User: The target is an amidohydrolase from Bacteria candidate phyla.

Target sequence: MIYLLINAVVHTHDDSLPIAQALAVRDGRIVEVGGSDEILWLREDDYEVIDLDGRTVVPVSGMLAPGKPANFNVLDGENTVEAWLEGVRRMVRP

Starting binder: DPEFEAGMDALYKAAHDLGQRDVILALFSFKRQVDAARSSGERDAALEESLARIRELIAASDMGPEDKRELLGKIERTLRELIAELNQ

Folding the sequences together gives this model.
């Protein structure tokens, strides 16, 4: 499953690109991080586009960069609302 | 640089319209290399390395011969023009 997560504040923990606005996830790994408009060019019919509505994305550990595991939390304010582990999306119960 | 960004966006669109995701990823890699480059020599090296990779990807693709020729031609022309502009 391939996901394009857009419209976010992505804290990459990668000094070469500390903040991004989108990321692409494929088969449990990050394919790319960058601007939302750039990432959307990767879209194909079988991709899922997820608009994160300005939410913050933070890595569980390490960094969010091409080739790295897709391990991150999606935050709404101070609250974790999604947890992604090796590309598996889990909604955090309200 | 708005003109560089517009040129890259045109290439992303052309590759997207032909279903060539690996070409889009190679174009992202090119842009990262150019953004990090500190000299015209480094920009020229990024150009030639990226064109070599893109030629391979297009050759290996399932596109028809005319689409291969048109996409590769557009990419080569555009990337060379963008680098020439940056190097002046």
């Amino acid at each position: 499953m391939i996901y394009l997560l857009i419209n976010a504040v992505v804290h990459t923990h990668d000094d070469s690109l500390p903040i991004a606005q989108a990321l692409a996830v494929r088969d449990g790994r990050i394919v790319e991080v960058g601007g939302s408009d750039e990432i959307l060019w990767l879209r194909e019919d079988d991709y899922e586009v997820i608009d994160l509505d300005g939410r913050t994305v933070v890595p569980v550990s390490g960094m969010l960069a091409p080739g790295k595991p897709a391990n991150f939390n999606v935050l709404d304010g101070e609250n974790t609302v999604e947890a992604w582990l090796e590309g598996v999306r889990r909604m955090v119960r309200p | 640089d708005p003109e560089f960004e517009a040129g890259m966006d045109a290439l992303y669109k052309a590759a997207h319209d032909l279903g060539q995701r690996d070409v889009i990823l190679a174009l992202f890699s090119f842009k990262r290399q150019v953004d990090a480059a500190r000299s015209s020599g480094e920009r020229d090296a990024a150009l030639e390395e990226s064109l070599a990779r893109i030629r391979e990807l297009i050759a290996a693709s399932d596109m028809g011969p005319e689409d291969k020729r048109e996409l590769l031609g557009k990419i080569e022309r555009t990337l060379r023009e963008l680098i020439a502009e940056l190097n002046q």

Advisor: Every structure and outcome here comes from computation, not from experiment.

User: What do the binder mutations Arg21→Gln, Phe28→Tyr and Ile83→Val do?

Advisor: Predicted binding is greatly reduced, and no reliable complex emerges. In the starting design, Arg21 hydrogen-bonds to target Tyr47, Phe28 rests against target Glu32, Glu38 and Leu42, and Ile83 makes no lasting contact. Tyrosine's hydroxyl may fit poorly, but no mutation is isolated.

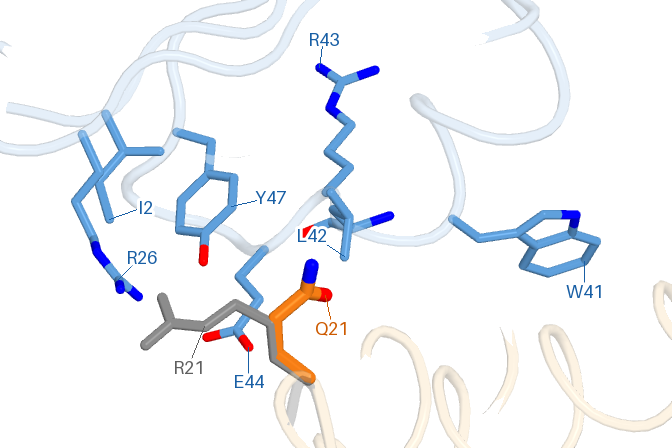
Arg21→Gln overlaid on the earlier pose near target Glu44 and Tyr47, with the old side chain gray, the new one orange and target residues blue. Each close-up shows one of several predicted models, with close polar atoms joined by dashes; the description keeps to bonds found in a majority of the models.

User: What about Tyr12→Gln, Arg21→Trp and Lys31→Thr?

Advisor: The modelled interface deteriorates sharply, leaving the binder's placement uncertain. The variant gives up Tyr12's ring against target Trp41, Arg21's hydrogen bond and Lys31's salt bridge to target Glu38. Any of these could matter.

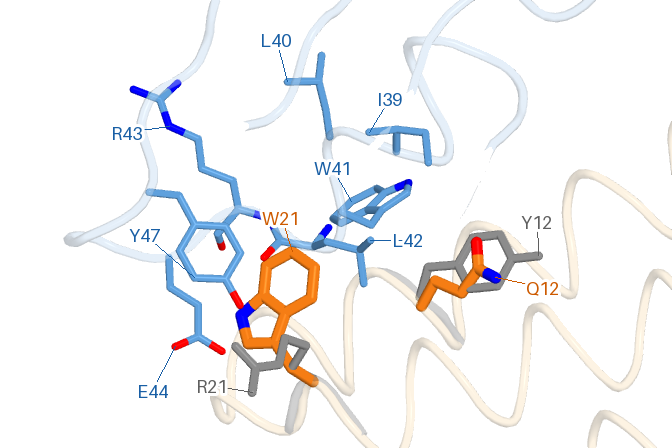
Arg21→Trp and Tyr12→Gln overlaid on the earlier pose near target Trp41 and Tyr47.

User: And Asp17→Glu with Arg21→Gln?

Advisor: The pair is predicted to be highly beneficial, giving the best design so far. Arg21 sat near target Arg26, a like charge. Neutral Gln21 lies against target Leu42, Glu44 and Tyr47 and hydrogen-bonds to Glu44. Binder Asp22 gains a salt bridge to Arg26, and binder His16 bonds to the backbone of target Trp41. Relieved repulsion is plausible, though Glu17 may contribute without a steady contact.

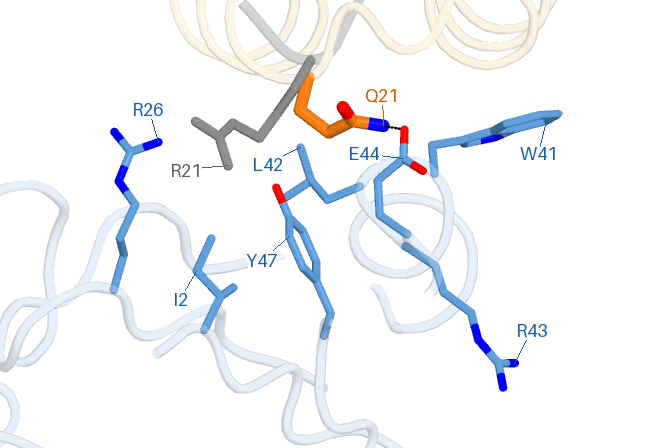
Arg21→Gln near target Arg26, Leu42, Glu44 and Tyr47.

User: Building on that, His16→Met and Arg32→Lys?

Advisor: The modelled interaction gets much weaker. Met16 still touches target Trp41, but its side chain cannot donate histidine's hydrogen bond. Lys32 keeps arginine's salt bridge to target Glu32, while binder Asp22 loses its own. Preserving the charge at 32 is not enough to protect this variant.

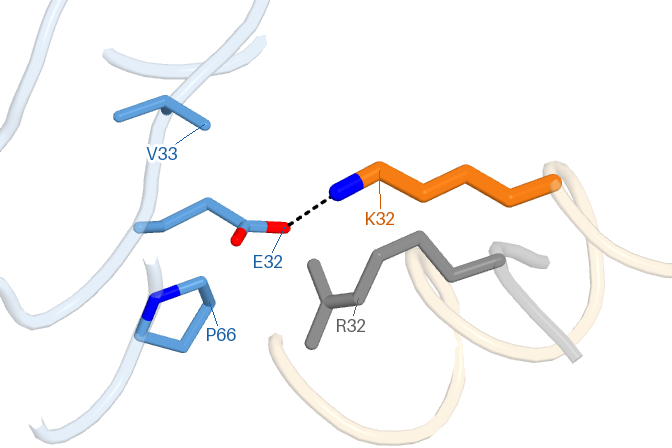
Arg32→Lys near target Glu32, Val33 and Pro66.

User: How do Lys13→Met and Gln21→Asn fare?

Advisor: They are predicted to be strongly deleterious, with no dependable binding arrangement. Lys13 lay against target Trp41, and Gln21 reached target Glu44. Asparagine's amide may fall short, though the lysine's loss could also be responsible.

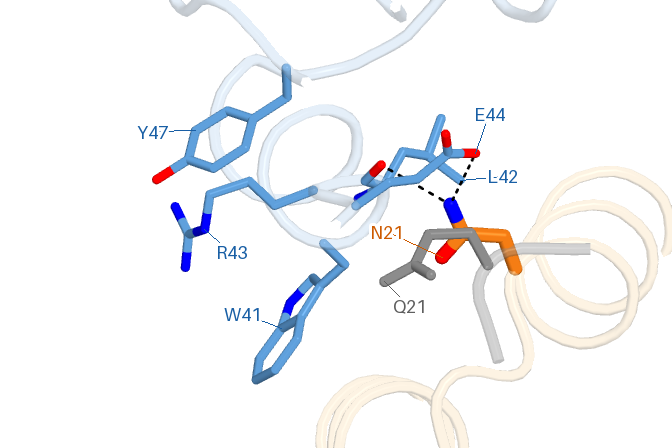
Gln21→Asn near target Leu42, Glu44 and Tyr47.

User: Tyr12→Ser, His16→Trp and Arg32→Tyr?

Advisor: Predicted binding drops steeply, and the complex is poorly defined. Both helix 1 mutations alter the packing around target Trp41, one shrinking a side chain and the other enlarging one. Uncharged Tyr32 also cannot form the salt bridge with target Glu32.

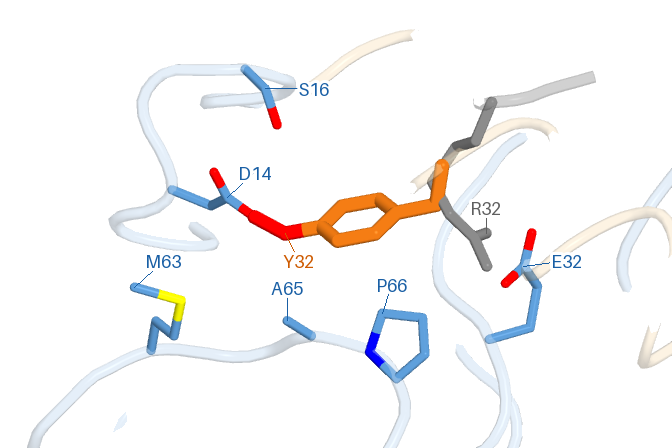
Arg32→Tyr near target Asp14, Glu32 and Pro66.

User: What happens with Gln21→Arg, Phe28→Lys and Arg32→Tyr?

Advisor: The modelled interface deteriorates severely, with no convincing placement. Positive charge returns to the position near target Arg26, lysine replaces a hydrophobic ring beside target Leu42, and Arg32's charge disappears. Each could be costly.

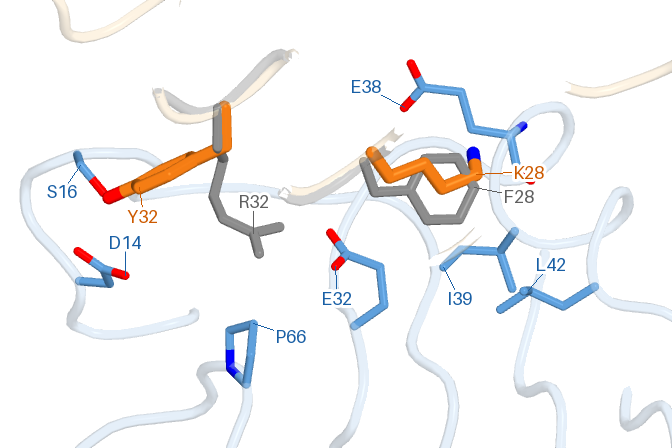
Arg32→Tyr and Phe28→Lys overlaid on the earlier pose near target Glu32, Glu38 and Leu42.

User: And Phe28→Val alone?

Advisor: Predicted binding is improved, making this the best design so far. Valine stays against target Glu32 and Glu38 but no longer reaches Leu42. Binder Tyr12 and Lys31 now lean on Glu38, and binder Ser29 hydrogen-bonds to Glu32. The smaller side chain may let this design settle differently, offsetting the loss of His16's hydrogen bond and Asp22's salt bridge.

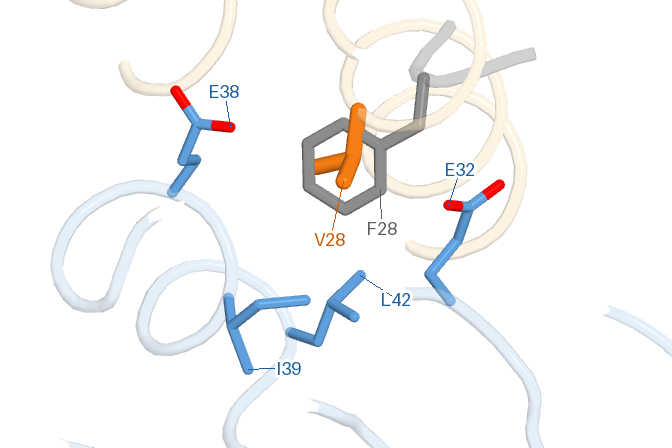
Phe28→Val near target Glu32, Glu38 and Leu42.

User: From there, Leu25→Ile and Val28→Tyr?

Advisor: The modelled interaction weakens greatly, and no trustworthy arrangement remains. Leu25 fitted against target Val31, Glu32 and Leu42, where isoleucine's branching nearer the backbone may be awkward. Tyr28 again brings a hydroxyl to a packing position, and again shares the blame.

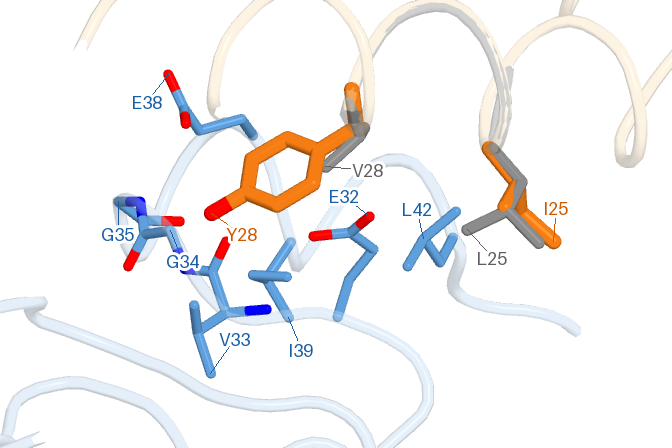
Val28→Tyr and Leu25→Ile overlaid on the earlier pose near target Glu32, Glu38 and Leu42.

User: What about Leu25→Ile with Lys31→Ala and Asp35→Gly?

Advisor: This combination is predicted to be very deleterious. Ile25 keeps target Val31 and Leu42 but loses Glu32. Ala31 only grazes target Glu38, without lysine's salt bridge. Gly35 removes a like charge near Glu38, but glycine may also loosen helix 2.

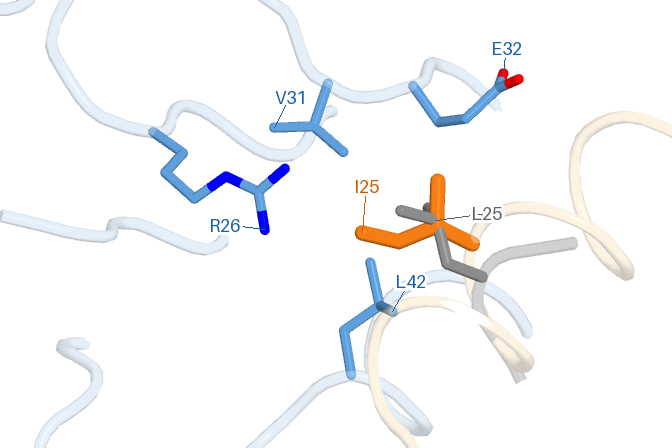
Leu25→Ile near target Val31, Glu32 and Leu42.

User: His16→Asp, Val28→Leu and Arg38→Asn?

Advisor: Predicted binding is essentially unchanged, so the Val28 design is retained. Asp16 stays on target Trp41 and adds a salt bridge to target Arg43. Leu28 trades contact with target Glu32 for Leu42. In a binder loop, Asn38 loses arginine's hydrogen bond to the backbone of target Asp15. Gains and losses may cancel.

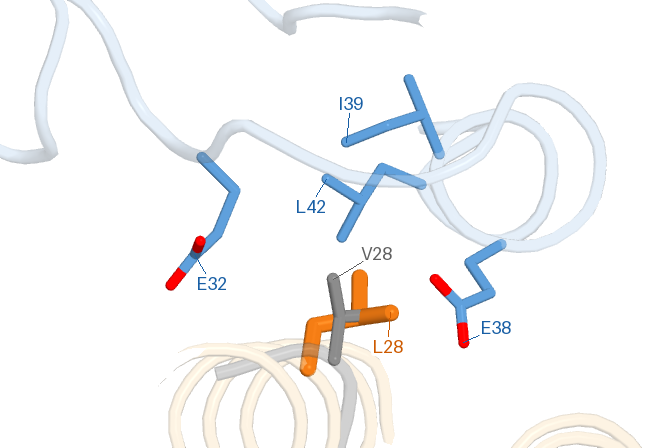
Val28→Leu near target Glu32, Glu38 and Leu42.

User: What do Ala46→Ile and Leu86→Ala do?

Advisor: The modelled interface deteriorates. These positions, in helices 3 and 4, have no steady target contact before or after, so direct contacts do not explain it. Binder Arg38 loses its hydrogen bond, perhaps through altered packing within the binder.

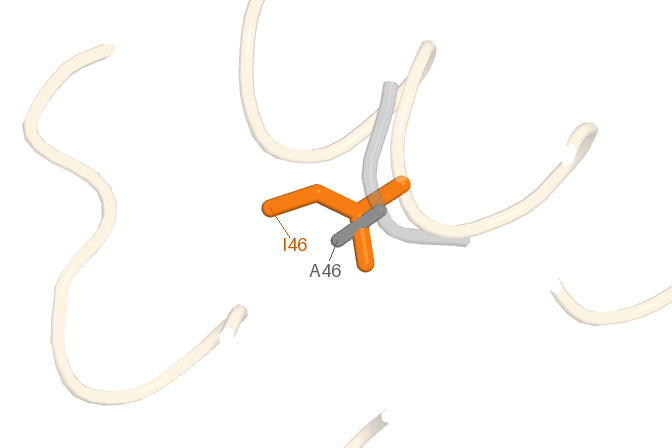
Ala46→Ile, with no target residue close enough to draw.

User: Lys13→Thr, Gln21→Val and Arg32→His?

Advisor: Predicted binding is much reduced, with no well-defined complex. Three long side chains are shortened: Lys13 touched target Trp41, Gln21 touched target Glu44, and Arg32 paired with target Glu32 while contacting Leu17, Val33 and Pro66. Histidine probably lacks the reach and charge for that role.

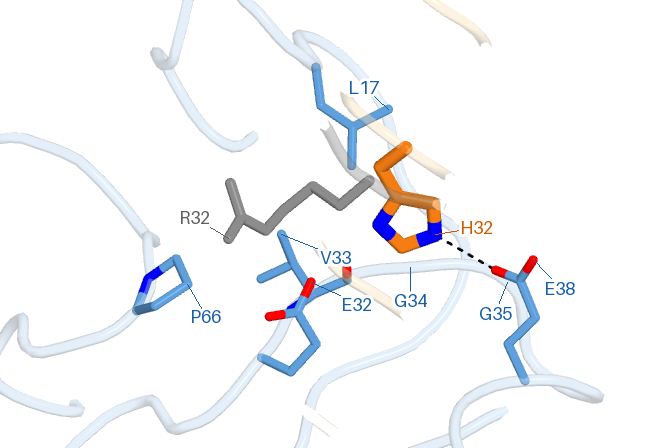
Arg32→His near target Leu17, Glu32, Val33 and Pro66.

User: And Lys31→Arg, Arg32→Leu and Arg38→Glu?

Advisor: These are predicted to be severely deleterious, leaving the binding geometry unresolved. Arg31 keeps a charge suited to target Glu38. However, Leu32 cannot form a salt bridge, and the new loop glutamate may repel target Asp15, whose backbone Arg38 had bonded.

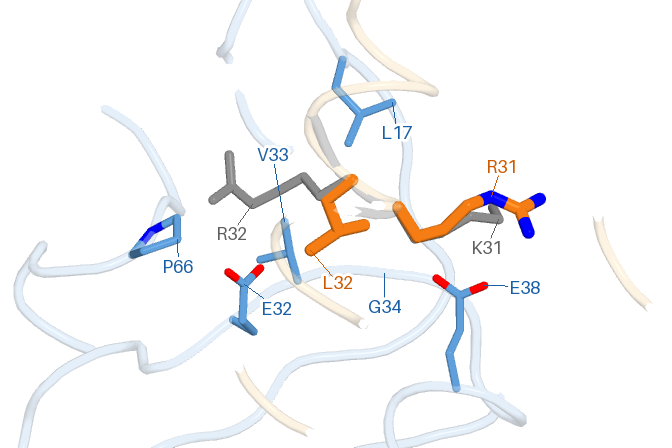
Arg32→Leu and Lys31→Arg overlaid on the earlier pose near target Glu32 and Glu38.

User: How about Leu25→Arg with Asp35→Lys?

Advisor: The modelled interaction gets far weaker, and the binder finds no reliable position. Lys35 would seem to suit target Glu38 better than aspartate does. Arg25, though, puts a charge where leucine met hydrophobic target Val31 and Leu42, making it the likelier culprit.

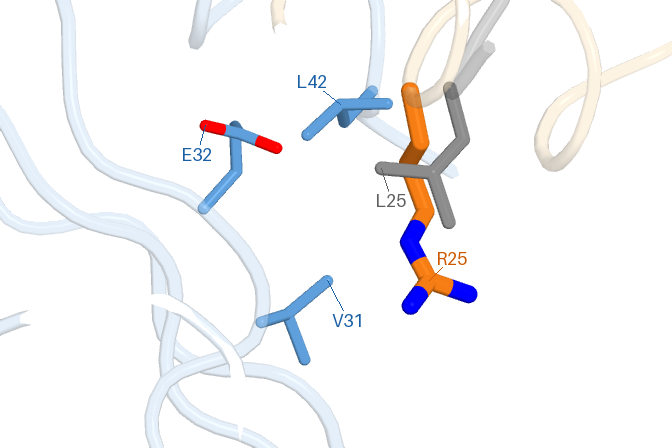
Leu25→Arg near target Val31, Glu32 and Leu42.

User: Arg32→Phe and Asp35→Tyr?

Advisor: Predicted binding falls sharply, without a credible complex. Tyr35 removes the like charge near target Glu38, but Phe32 cannot pair with target Glu32. Two new rings may also crowd this end of helix 2.

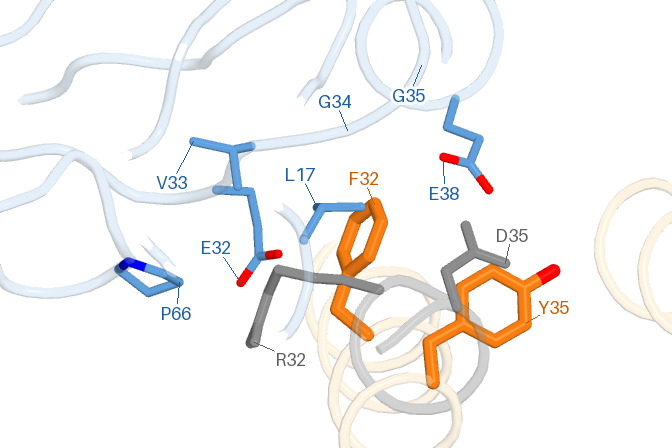
Arg32→Phe and Asp35→Tyr near target Glu32, Glu38 and Pro66.

User: What about Asp9→Lys, Tyr12→Met and Val28→Phe?

Advisor: The modelled interface improves greatly, and all three are kept. Asp9 only brushed target Trp41, whereas Lys9 lies along target Asp37, Glu38 and Trp41 and forms a salt bridge with Asp37. Met12 preserves tyrosine's contacts with Glu38 and Trp41. Phe28 adds target Ile39 and Leu42 to valine's contacts. Since valine earlier beat phenylalanine, the preferred size may depend on its neighbours, though no mutation here is isolated.

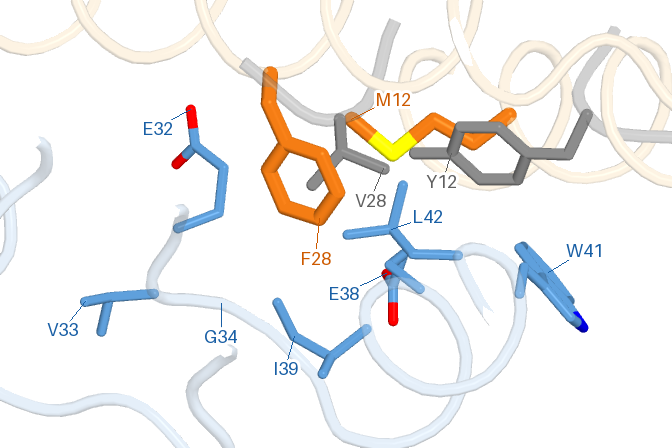
Val28→Phe and Tyr12→Met near target Glu38, Ile39, Trp41 and Leu42.

User: Which design is best overall?

Advisor: That last variant, whose confidently modelled interface is far better than the start. It carries Asp9→Lys, Tyr12→Met, Asp17→Glu and Arg21→Gln, with Phe28 restored.

Final binder: DPEFEAGMKALMKAAHELGQQDVILALFSFKRQVDAARSSGERDAALEESLARIRELIAASDMGPEDKRELLGKIERTLRELIAELNQ

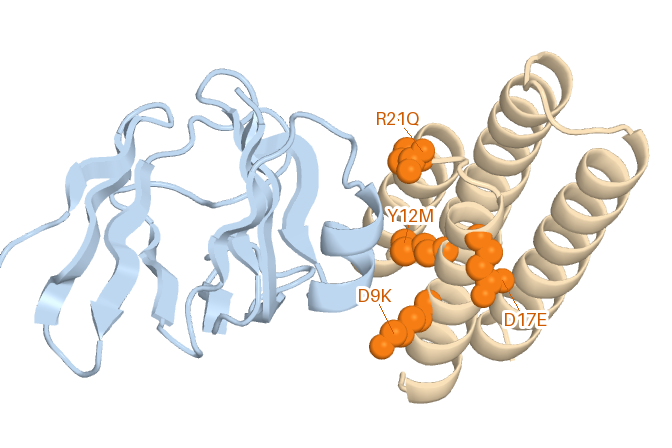
The whole final complex, target pale blue and binder pale orange, with side chains that differ from the start as orange spheres.

User: What does this target want from a binder?

Advisor: The predictions favor two helices covering target Trp41 and Leu42, with positive charges for the surrounding acids. On binder helix 1, Lys9, Met12, Lys13 and His16 supply long side chains or a ring against Trp41, and Lys9 pairs with target Asp37. On helix 2, hydrophobic Ile24, Leu25 and Phe28 cover Leu42, with valine or leucine also workable at 28. Neutral Gln21 suits the patch by target Glu44, and Arg32 pairs with target Asp14 and Glu32.

The predictions argue against replacing Arg32 or Leu25, shortening Gln21 or making it positive, putting tyrosine or lysine at 28, and assuming that positions outside the interface are free to change. These cautions come from combined mutations, so each remains an inference.